# Reading side chains at a YbeY interface

A lone tryptophan stands out in this site on the endoribonuclease YbeY from Coriobacteriia. It sits in a helix, and the site also takes in strands bearing acidic side chains and a long loop.

Target sequence: MAVTVLISSDEGLEAPIGEDEIMRIAAFVLEREGIEIPVELSVSFVGASEMRDLNRSWRGIDEPTDVLSFECDRPDSKDSLAGRPGCEQPLELGDVILAPEIIAAQATGFKNTAADECRLMLVHGLLHLLGWDHIAEEDAEAMEAREDELLRGLGRQRDARRPIAIAPTTRHPRRTETEGSSCDTGL

Starting minibinder, 86 residues: SFDGLYEFLRENLSDPVKAEFLEILDRQLGKILALPPVDGKIHQQRLERLESQRRGLADAWNEYRRENGIAPDDVAAMKAWLDAAQ

A model of the two together, with the target as the first chain:
């Protein structure tokens, strides 16, 4: 499976996670969601003011938000030409747009790192590109459960690349703050 | 450019097959143009890829129909060919 992720950041913005991790998250989510054809998507980081403008102009909501997804094609569309003879270009899934300033503020409120909140928002945006929604309560619960499952799988993958932390058998109440507010390997 | 794409399709496809390719193109182009132009380079790359896809598809159809003795204006055969490739 080939996944192409085009990554963009507005000048002066720092993404809470690196480009290699963004690409790995996208590949993991798309694989787990059963995408078997070549696809392309974009991940863009914008400032809070630009995010508010986007939300107003394209959603009619004059408020800043953490993530917006703009769907282009779906893999199961009969109009999709990806993988057809003479069409070697990937299917264009669309855009995930993230506001790191708003994500960081949200992370503080949830006692989460900005990086972990960004991972959640990226997974959330990717599922929206694939047609998940959360309008109805049952759909929201299913989407949230899938996000948790994907994040746990990503956490196991990430933890396998890090040494296991040597810590007392009991967790220190303030231990998370010496390395940030991220969860330990028991996520 | 789209001007170049239209000329290419006119020269390489029968009118009824060309009309079908343009219908599909219009839908996908509409989807791309509805996206916010957050990054102009990404936007331009998508348009260029769409143009390239249409050229490649037209060539693949003409190769397939010639190999199988299919008339160039046989829209039903073309649609069946597209559906089978999925």
């Amino acid at each position: 499976m080939a996944v192409t992720v085009l990554i963009s950041s507005d000048e002066g913005l720092e993404a809470p996670i690196g480009e290699d991790e963004i690409m790995r998250i996208a590949a993991f989510v798309l694989e787990r969601e059963g995408i078997e054809i070549p696809v392309e998507l974009s991940v863009s980081f914008v400032g809070a003011s630009e995010m508010r403008d986007l939300n107003r102009s394209w959603r009619g909501i004059d408020e800043p938000t953490d993530v917006l997804s703009f769907e282009c094609d779906r893999p199961d569309s009969k109009d999709s030409l990806a993988g057809r003879p003479g069409c070697e270009q990937p299917l264009e899934l669309g855009d995930v747009i993230l506001a790191p300033e708003i994500i960081a503020a949200q992370a503080t409120g949830f006692k989460n790192t900005a990086a972990d909140e960004c991972r959640l928002m990226l997974v959330h945006g990717l599922l929206h590109l694939l047609g998940w929604d959360h309008i109805a309560e049952e759909d929201a619960e299913a989407m949230e459960a899938r996000e948790d499952e994907l994040l746990r799988g990503l956490g196991r993958q990430r933890d396998a690349r890090r040494p296991i932390a040597i810590a007392p058998t009991t967790r220190h109440p303030r231990r998370t703050e010496t390395e940030g507010s991220s969860c330990d390997t028991g996520l | 450019s789209f001007d170049g794409l239209y000329e290419f399709l006119r020269e390489n496809l029968s009118d009824p097959v060309k009309a079908e390719f343009l219908e599909i193109l219009d839908r996908q182009l509409g989807k791309i143009l509805a996206l916010p132009p957050v990054d102009g380079k990404i936007h331009q790359q998508r348009l260029e890829r769409l143009e390239s896809q249409r050229r490649g598809l037209a060539d693949a159809w003409n190769e397939y129909r010639r190999e199988n003795g299919i008339a160039p204006d046989d829209v039903a055969a073309m649609k069946a060919w597209l559906d089978a490739a999925q």

All structures and effects on binding here are computed from a model of the interface, not measured. Each step mutates the incumbent, the best binder so far.

## Step 1: A60S

What would you expect A60S to do to binding strength, if anything?

Result: Probably nothing, by prediction. In binder helix 3, alanine and serine alike only graze the target's Pro85 and Gly86, and the added hydroxyl finds no partner. The starting design remains the incumbent.

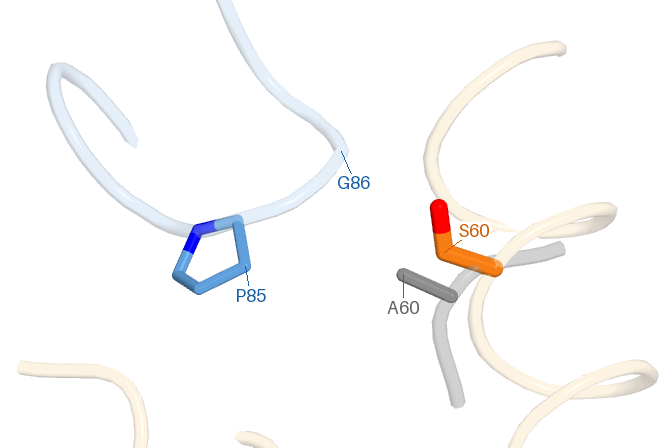
A60S beside target Pro85 and Gly86, with the old side chain gray, the new one orange and target residues blue. Here and below, any dashes link polar atoms that lie close in one sampled model; the description keeps to bonds found in a majority of the models.

## Step 2: Q53T and L57Q

Do Q53T and L57Q together weaken binding?

Result: No, they strengthen predicted binding, and both carry forward. In binder helix 3, Thr53 rests against the target's Cys87 and Gln89, as glutamine does. Gln57 trades leucine's contact with target Cys87 for hydrogen bonds to the backbone of Pro85 and Gly86. Binder Asp83 also gains a salt bridge to target Arg84. This step alone cannot divide the credit.

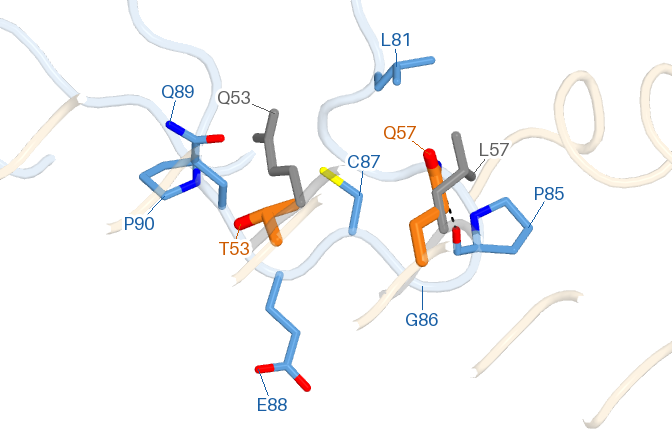
Q53T and L57Q with target Pro85, Gly86, Cys87 and Gln89.

## Step 3: A34L and P37F

Would A34L with P37F strengthen the binder's grip?

Result: No, the modelled grip weakens, and both are dropped. Position 34, in binder helix 2, still only brushes target Trp58, and loop position 37 has no lasting contact either way. Binder Val38 loses its packing with target Ile97, and binder Gln57 with target Gly86. The extra bulk may shift the binder, but neither mutation can be singled out.

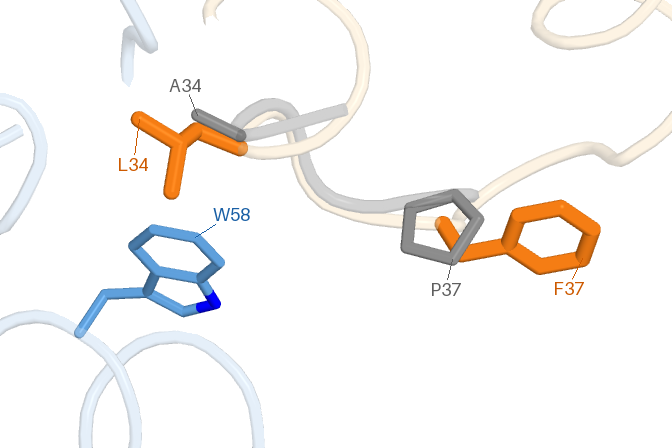
A34L and P37F with target Trp58.

## Step 4: L82Y

Would swapping the incumbent for the L82Y variant improve binding?

Result: Yes, it is a predicted improvement and is kept. In binder helix 4, leucine skims the target's Arg84 and Pro85, whereas tyrosine lies against Arg84, plausibly because an aromatic ring suits arginine's flat charged group. Binder Gln28 replaces Ile24 against target Leu81, and binder Thr53 loses contact with target Gln89.

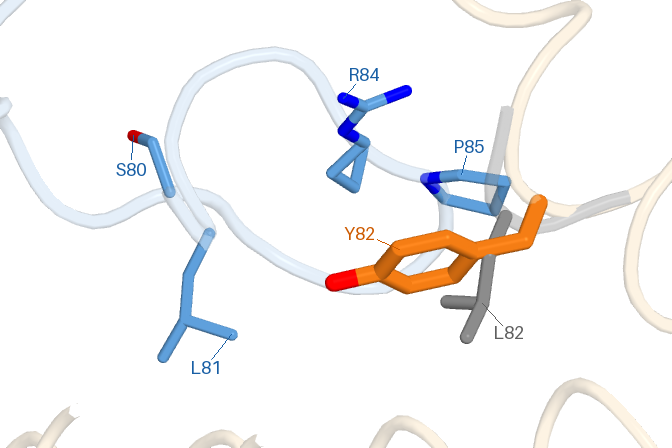
L82Y near target Leu81, Arg84 and Pro85.

## Step 5: V38F

Does V38F make the design bind better?

Result: No, it is predicted to bind worse. Val38, in the binder's loop, nestles against the target's Leu54 and Ile97. Phenylalanine keeps both contacts and reaches the target's Ser44 and Asp95, where a large ring may crowd polar groups. Valine stays.

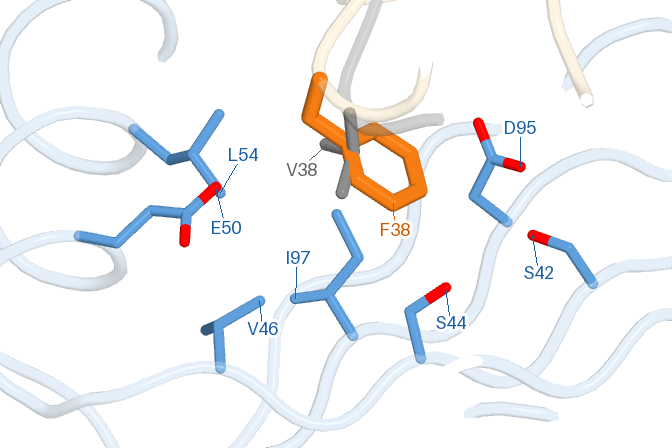
V38F among target Ser44, Leu54, Asp95 and Ile97.

## Step 6: T53Q

What effect, if any, would you expect from T53Q?

Result: Binding is predicted to weaken greatly, so threonine stays. Glutamine keeps threonine's contact with target Cys87 and adds Gln89, so the contacts do not explain the loss. This reversal does isolate position 53, suggesting that Q53T matters to the gain in step 2.

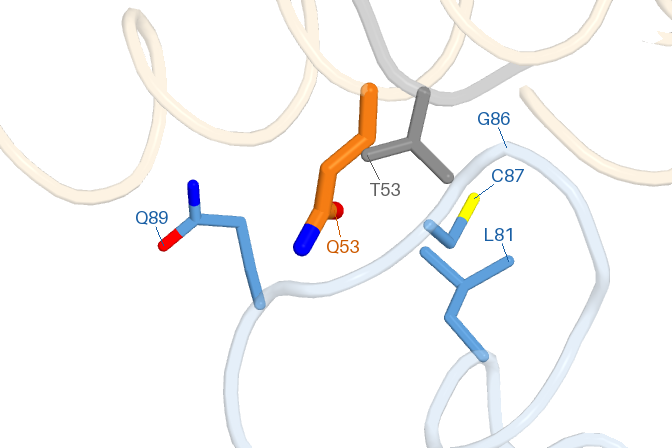
T53Q beside target Cys87 and Gln89.

## Step 7: Y82N and A85G

Does combining Y82N with A85G weaken binding?

Result: Yes, in the model it does, and neither is kept. Binder Asn82 has only glancing contact with target Arg84, where tyrosine packs, and binder Gly85 gives up alanine's contact with target Pro85. The salt bridge from binder Arg49 to target Glu92 also disappears. Smaller side chains may hold the target loop less well, though either mutation could be responsible.

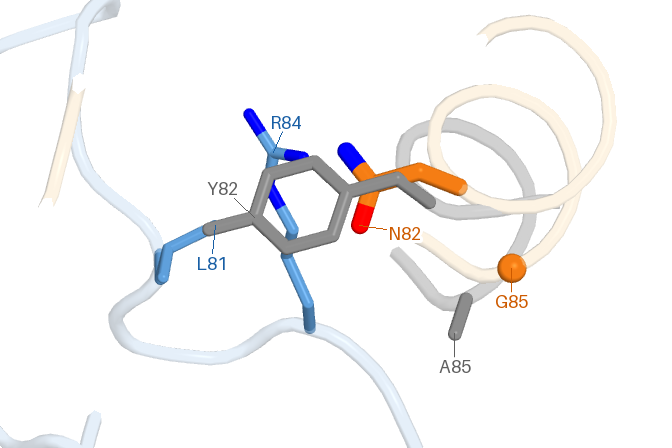
Y82N and A85G near target Leu81 and Arg84, with the old binder superimposed on the new pose.

## Step 8: R54M

Would R54M tighten the binder's hold on the target?

Result: Yes, computed binding strengthens, and Met54 joins the incumbent. Arginine at this helix 3 position leans on target Leu81, while methionine makes no persistent target contact. Binder Lys31 gains packing with target Asp73, and binder Ala85 loses it with target Pro85. These contacts offer no clear explanation, and the benefit may be indirect.

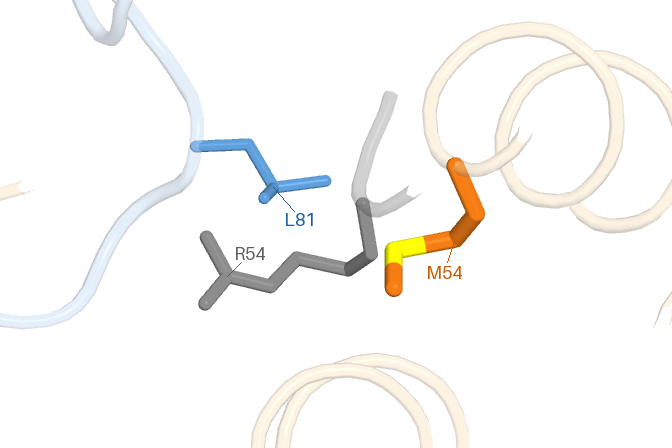
R54M with target Leu81.

## Step 9: R46L

Would replacing the incumbent with the R46L variant be an improvement?

Result: No, it is a large predicted setback. Arg46, in binder helix 3, forms salt bridges with the target's Glu92 and Asp95. With leucine, the binder cannot be placed reliably, so its contacts are unknown. Losing a positive charge at this acidic patch is the likely cause, and arginine stays.

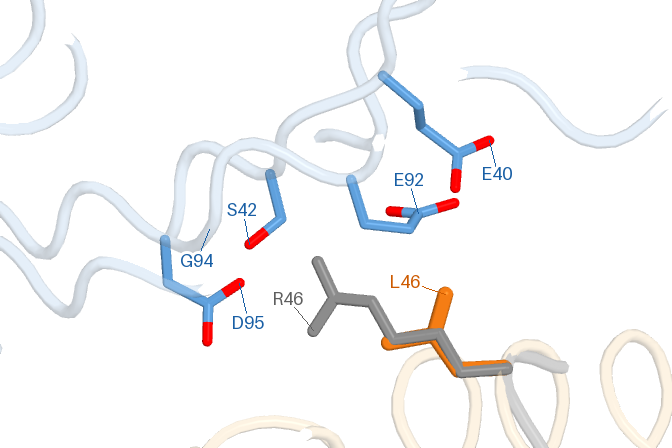
R46L with target Glu40, Glu92 and Asp95.

## Step 10: Q57D

Does Q57D help the design bind its target?

Result: No, predicted binding is far worse, and the mutation is dropped. Binder Gln57 hydrogen-bonds to the backbone of target Pro85 and sits against Gly86, whereas aspartate hardly reaches that loop. New packing by the binder's Thr53 and Ala85 does not compensate. A short, negative side chain is probably unwelcome beside backbone carbonyls.

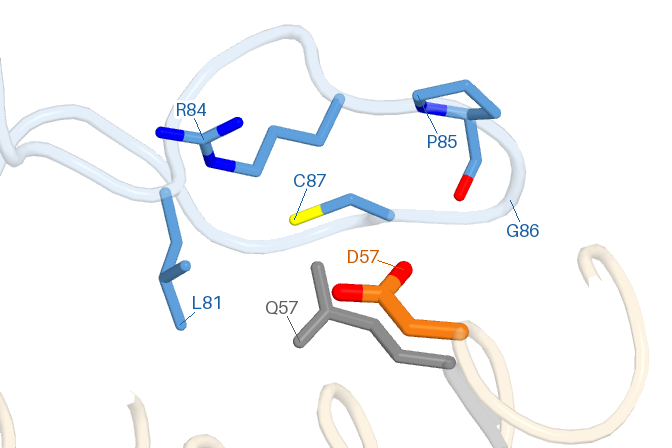
Q57D beside target Pro85, Gly86 and Cys87.

## Step 11: Q28E

How would you expect Q28E to affect binding, if at all?

Result: Hardly at all, by prediction, so Gln28 stays in binder helix 2. Both side chains touch target Leu81. Glutamate loses the hydrogen bond to the backbone of target Asp79 and brings like charge near Asp73. Binder Arg27 picks up a bond to that same backbone, perhaps offsetting the cost.

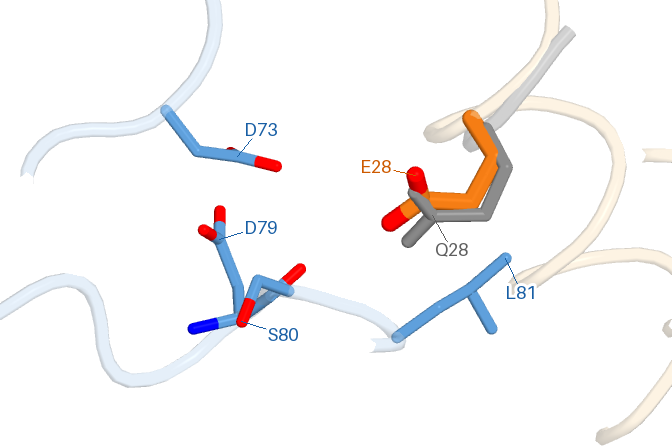
Q28E near target Asp73, Asp79 and Leu81.

## Step 12: L50A

Does L50A weaken binding?

Result: Yes, modelled binding falls sharply, and leucine stays. Leu50, in binder helix 3, only skirts the target's Leu81 and Gln89, and alanine only Gln89, so direct contacts explain little. Binder Gln57 loses its bond to target Pro85, while the binder's Thr53 and Ala85 gain packing. Leucine may support the shape of the surrounding interface.

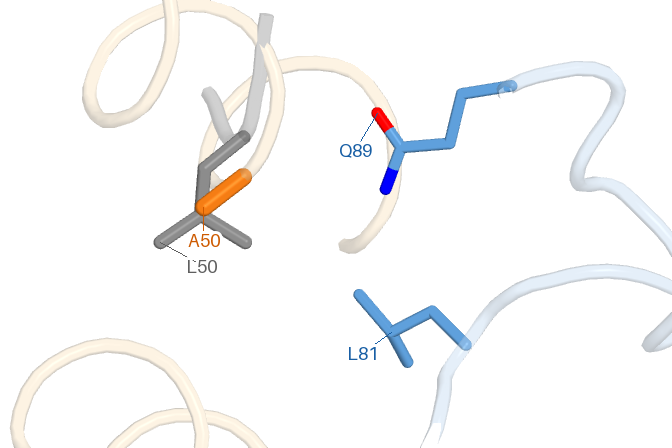
L50A with target Leu81 and Gln89.

## Step 13: L35R

Would L35R give the binder a firmer grip?

Result: Yes, predicted binding strengthens, and this variant becomes the incumbent. Leucine in the binder's loop rests on target Phe70. Arginine preserves that contact, adds target Cys72 and forms salt bridges with the target's Glu92 and Asp95. Its long stem appears to do leucine's job while its charged tip reaches the acidic patch.

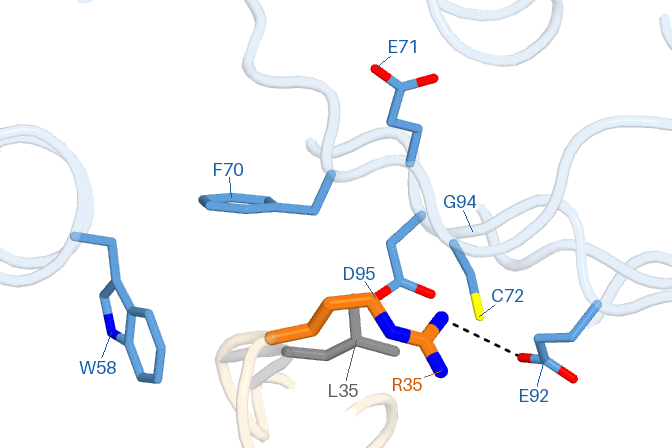
L35R among target Phe70, Cys72, Glu92 and Asp95.

## Step 14: V38Y

Would trading the incumbent for the V38Y variant improve binding?

Result: No, the prediction is a setback, and valine stays. Tyrosine keeps valine's contact with target Ile97 but loses Leu54. It also meets target Ser44 and hydrogen-bonds to Ser42 and Asp95. Since phenylalanine also fares worse, ring size seems the likelier problem, even with new hydrogen bonds.

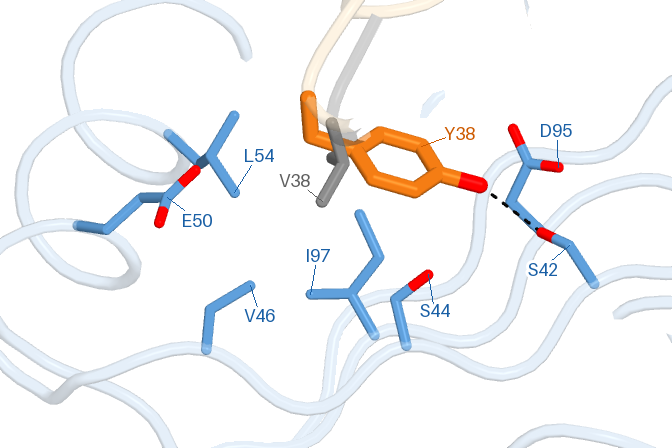
V38Y among target Ser42, Ser44, Leu54, Asp95 and Ile97.

## Step 15: Q57L

Does Q57L make the design bind better?

Result: No, computed binding stays about the same, and the incumbent stands. Leucine exchanges glutamine's contacts with the target's Pro85 and Gly86 for packing against Cys87, and binder Arg27 gains a salt bridge to target Asp79. Glutamine's hydrogen bond thus looks replaceable, which again points to Q53T in step 2.

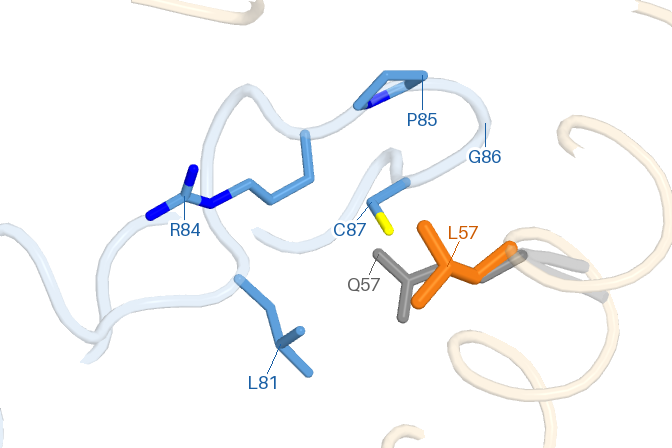
Q57L beside target Pro85, Gly86 and Cys87.

## What this target wants

The best design carries L35R, Q53T, R54M, L57Q and L82Y, and is predicted to bind far better than the start.

Final sequence: SFDGLYEFLRENLSDPVKAEFLEILDRQLGKILARPPVDGKIHQQRLERLESTMRGQADAWNEYRRENGIAPDDVAAMKAWYDAAQ

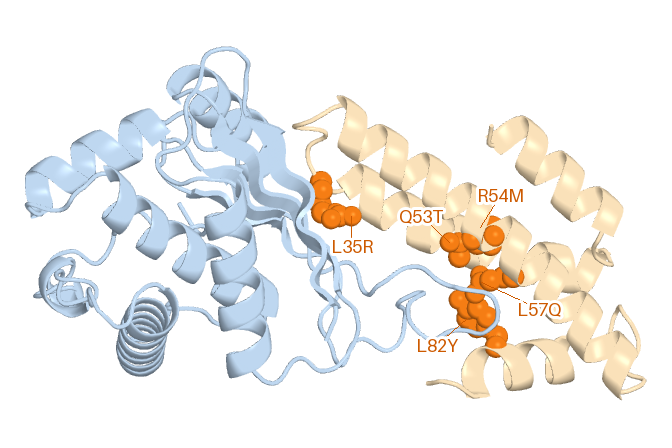
The final complex, with the target pale blue, the binder pale orange and side chains that differ from the start as orange spheres.

The predictions favor positive charge facing the target's acids: binder Arg35 and Arg46 at the patch formed by Glu92 and Asp95. The binder's Arg49 and Lys31 add salt bridges, though neither is varied here. Binder Pro36 covers the target's Leu54, Trp58 and Phe70, and a compact hydrophobic valine suits binder position 38.

Along the target's long loop, they favor a binder with threonine at 53, glutamine or leucine at 57, and tyrosine at 82 against target Arg84. Leucine at 50 and methionine at 54 are also preferred, despite little direct contact.

They disfavor removing the binder's charge at 46, shrinking 50 to alanine, and placing an aromatic ring at 38, glutamine at 53 or aspartate at 57.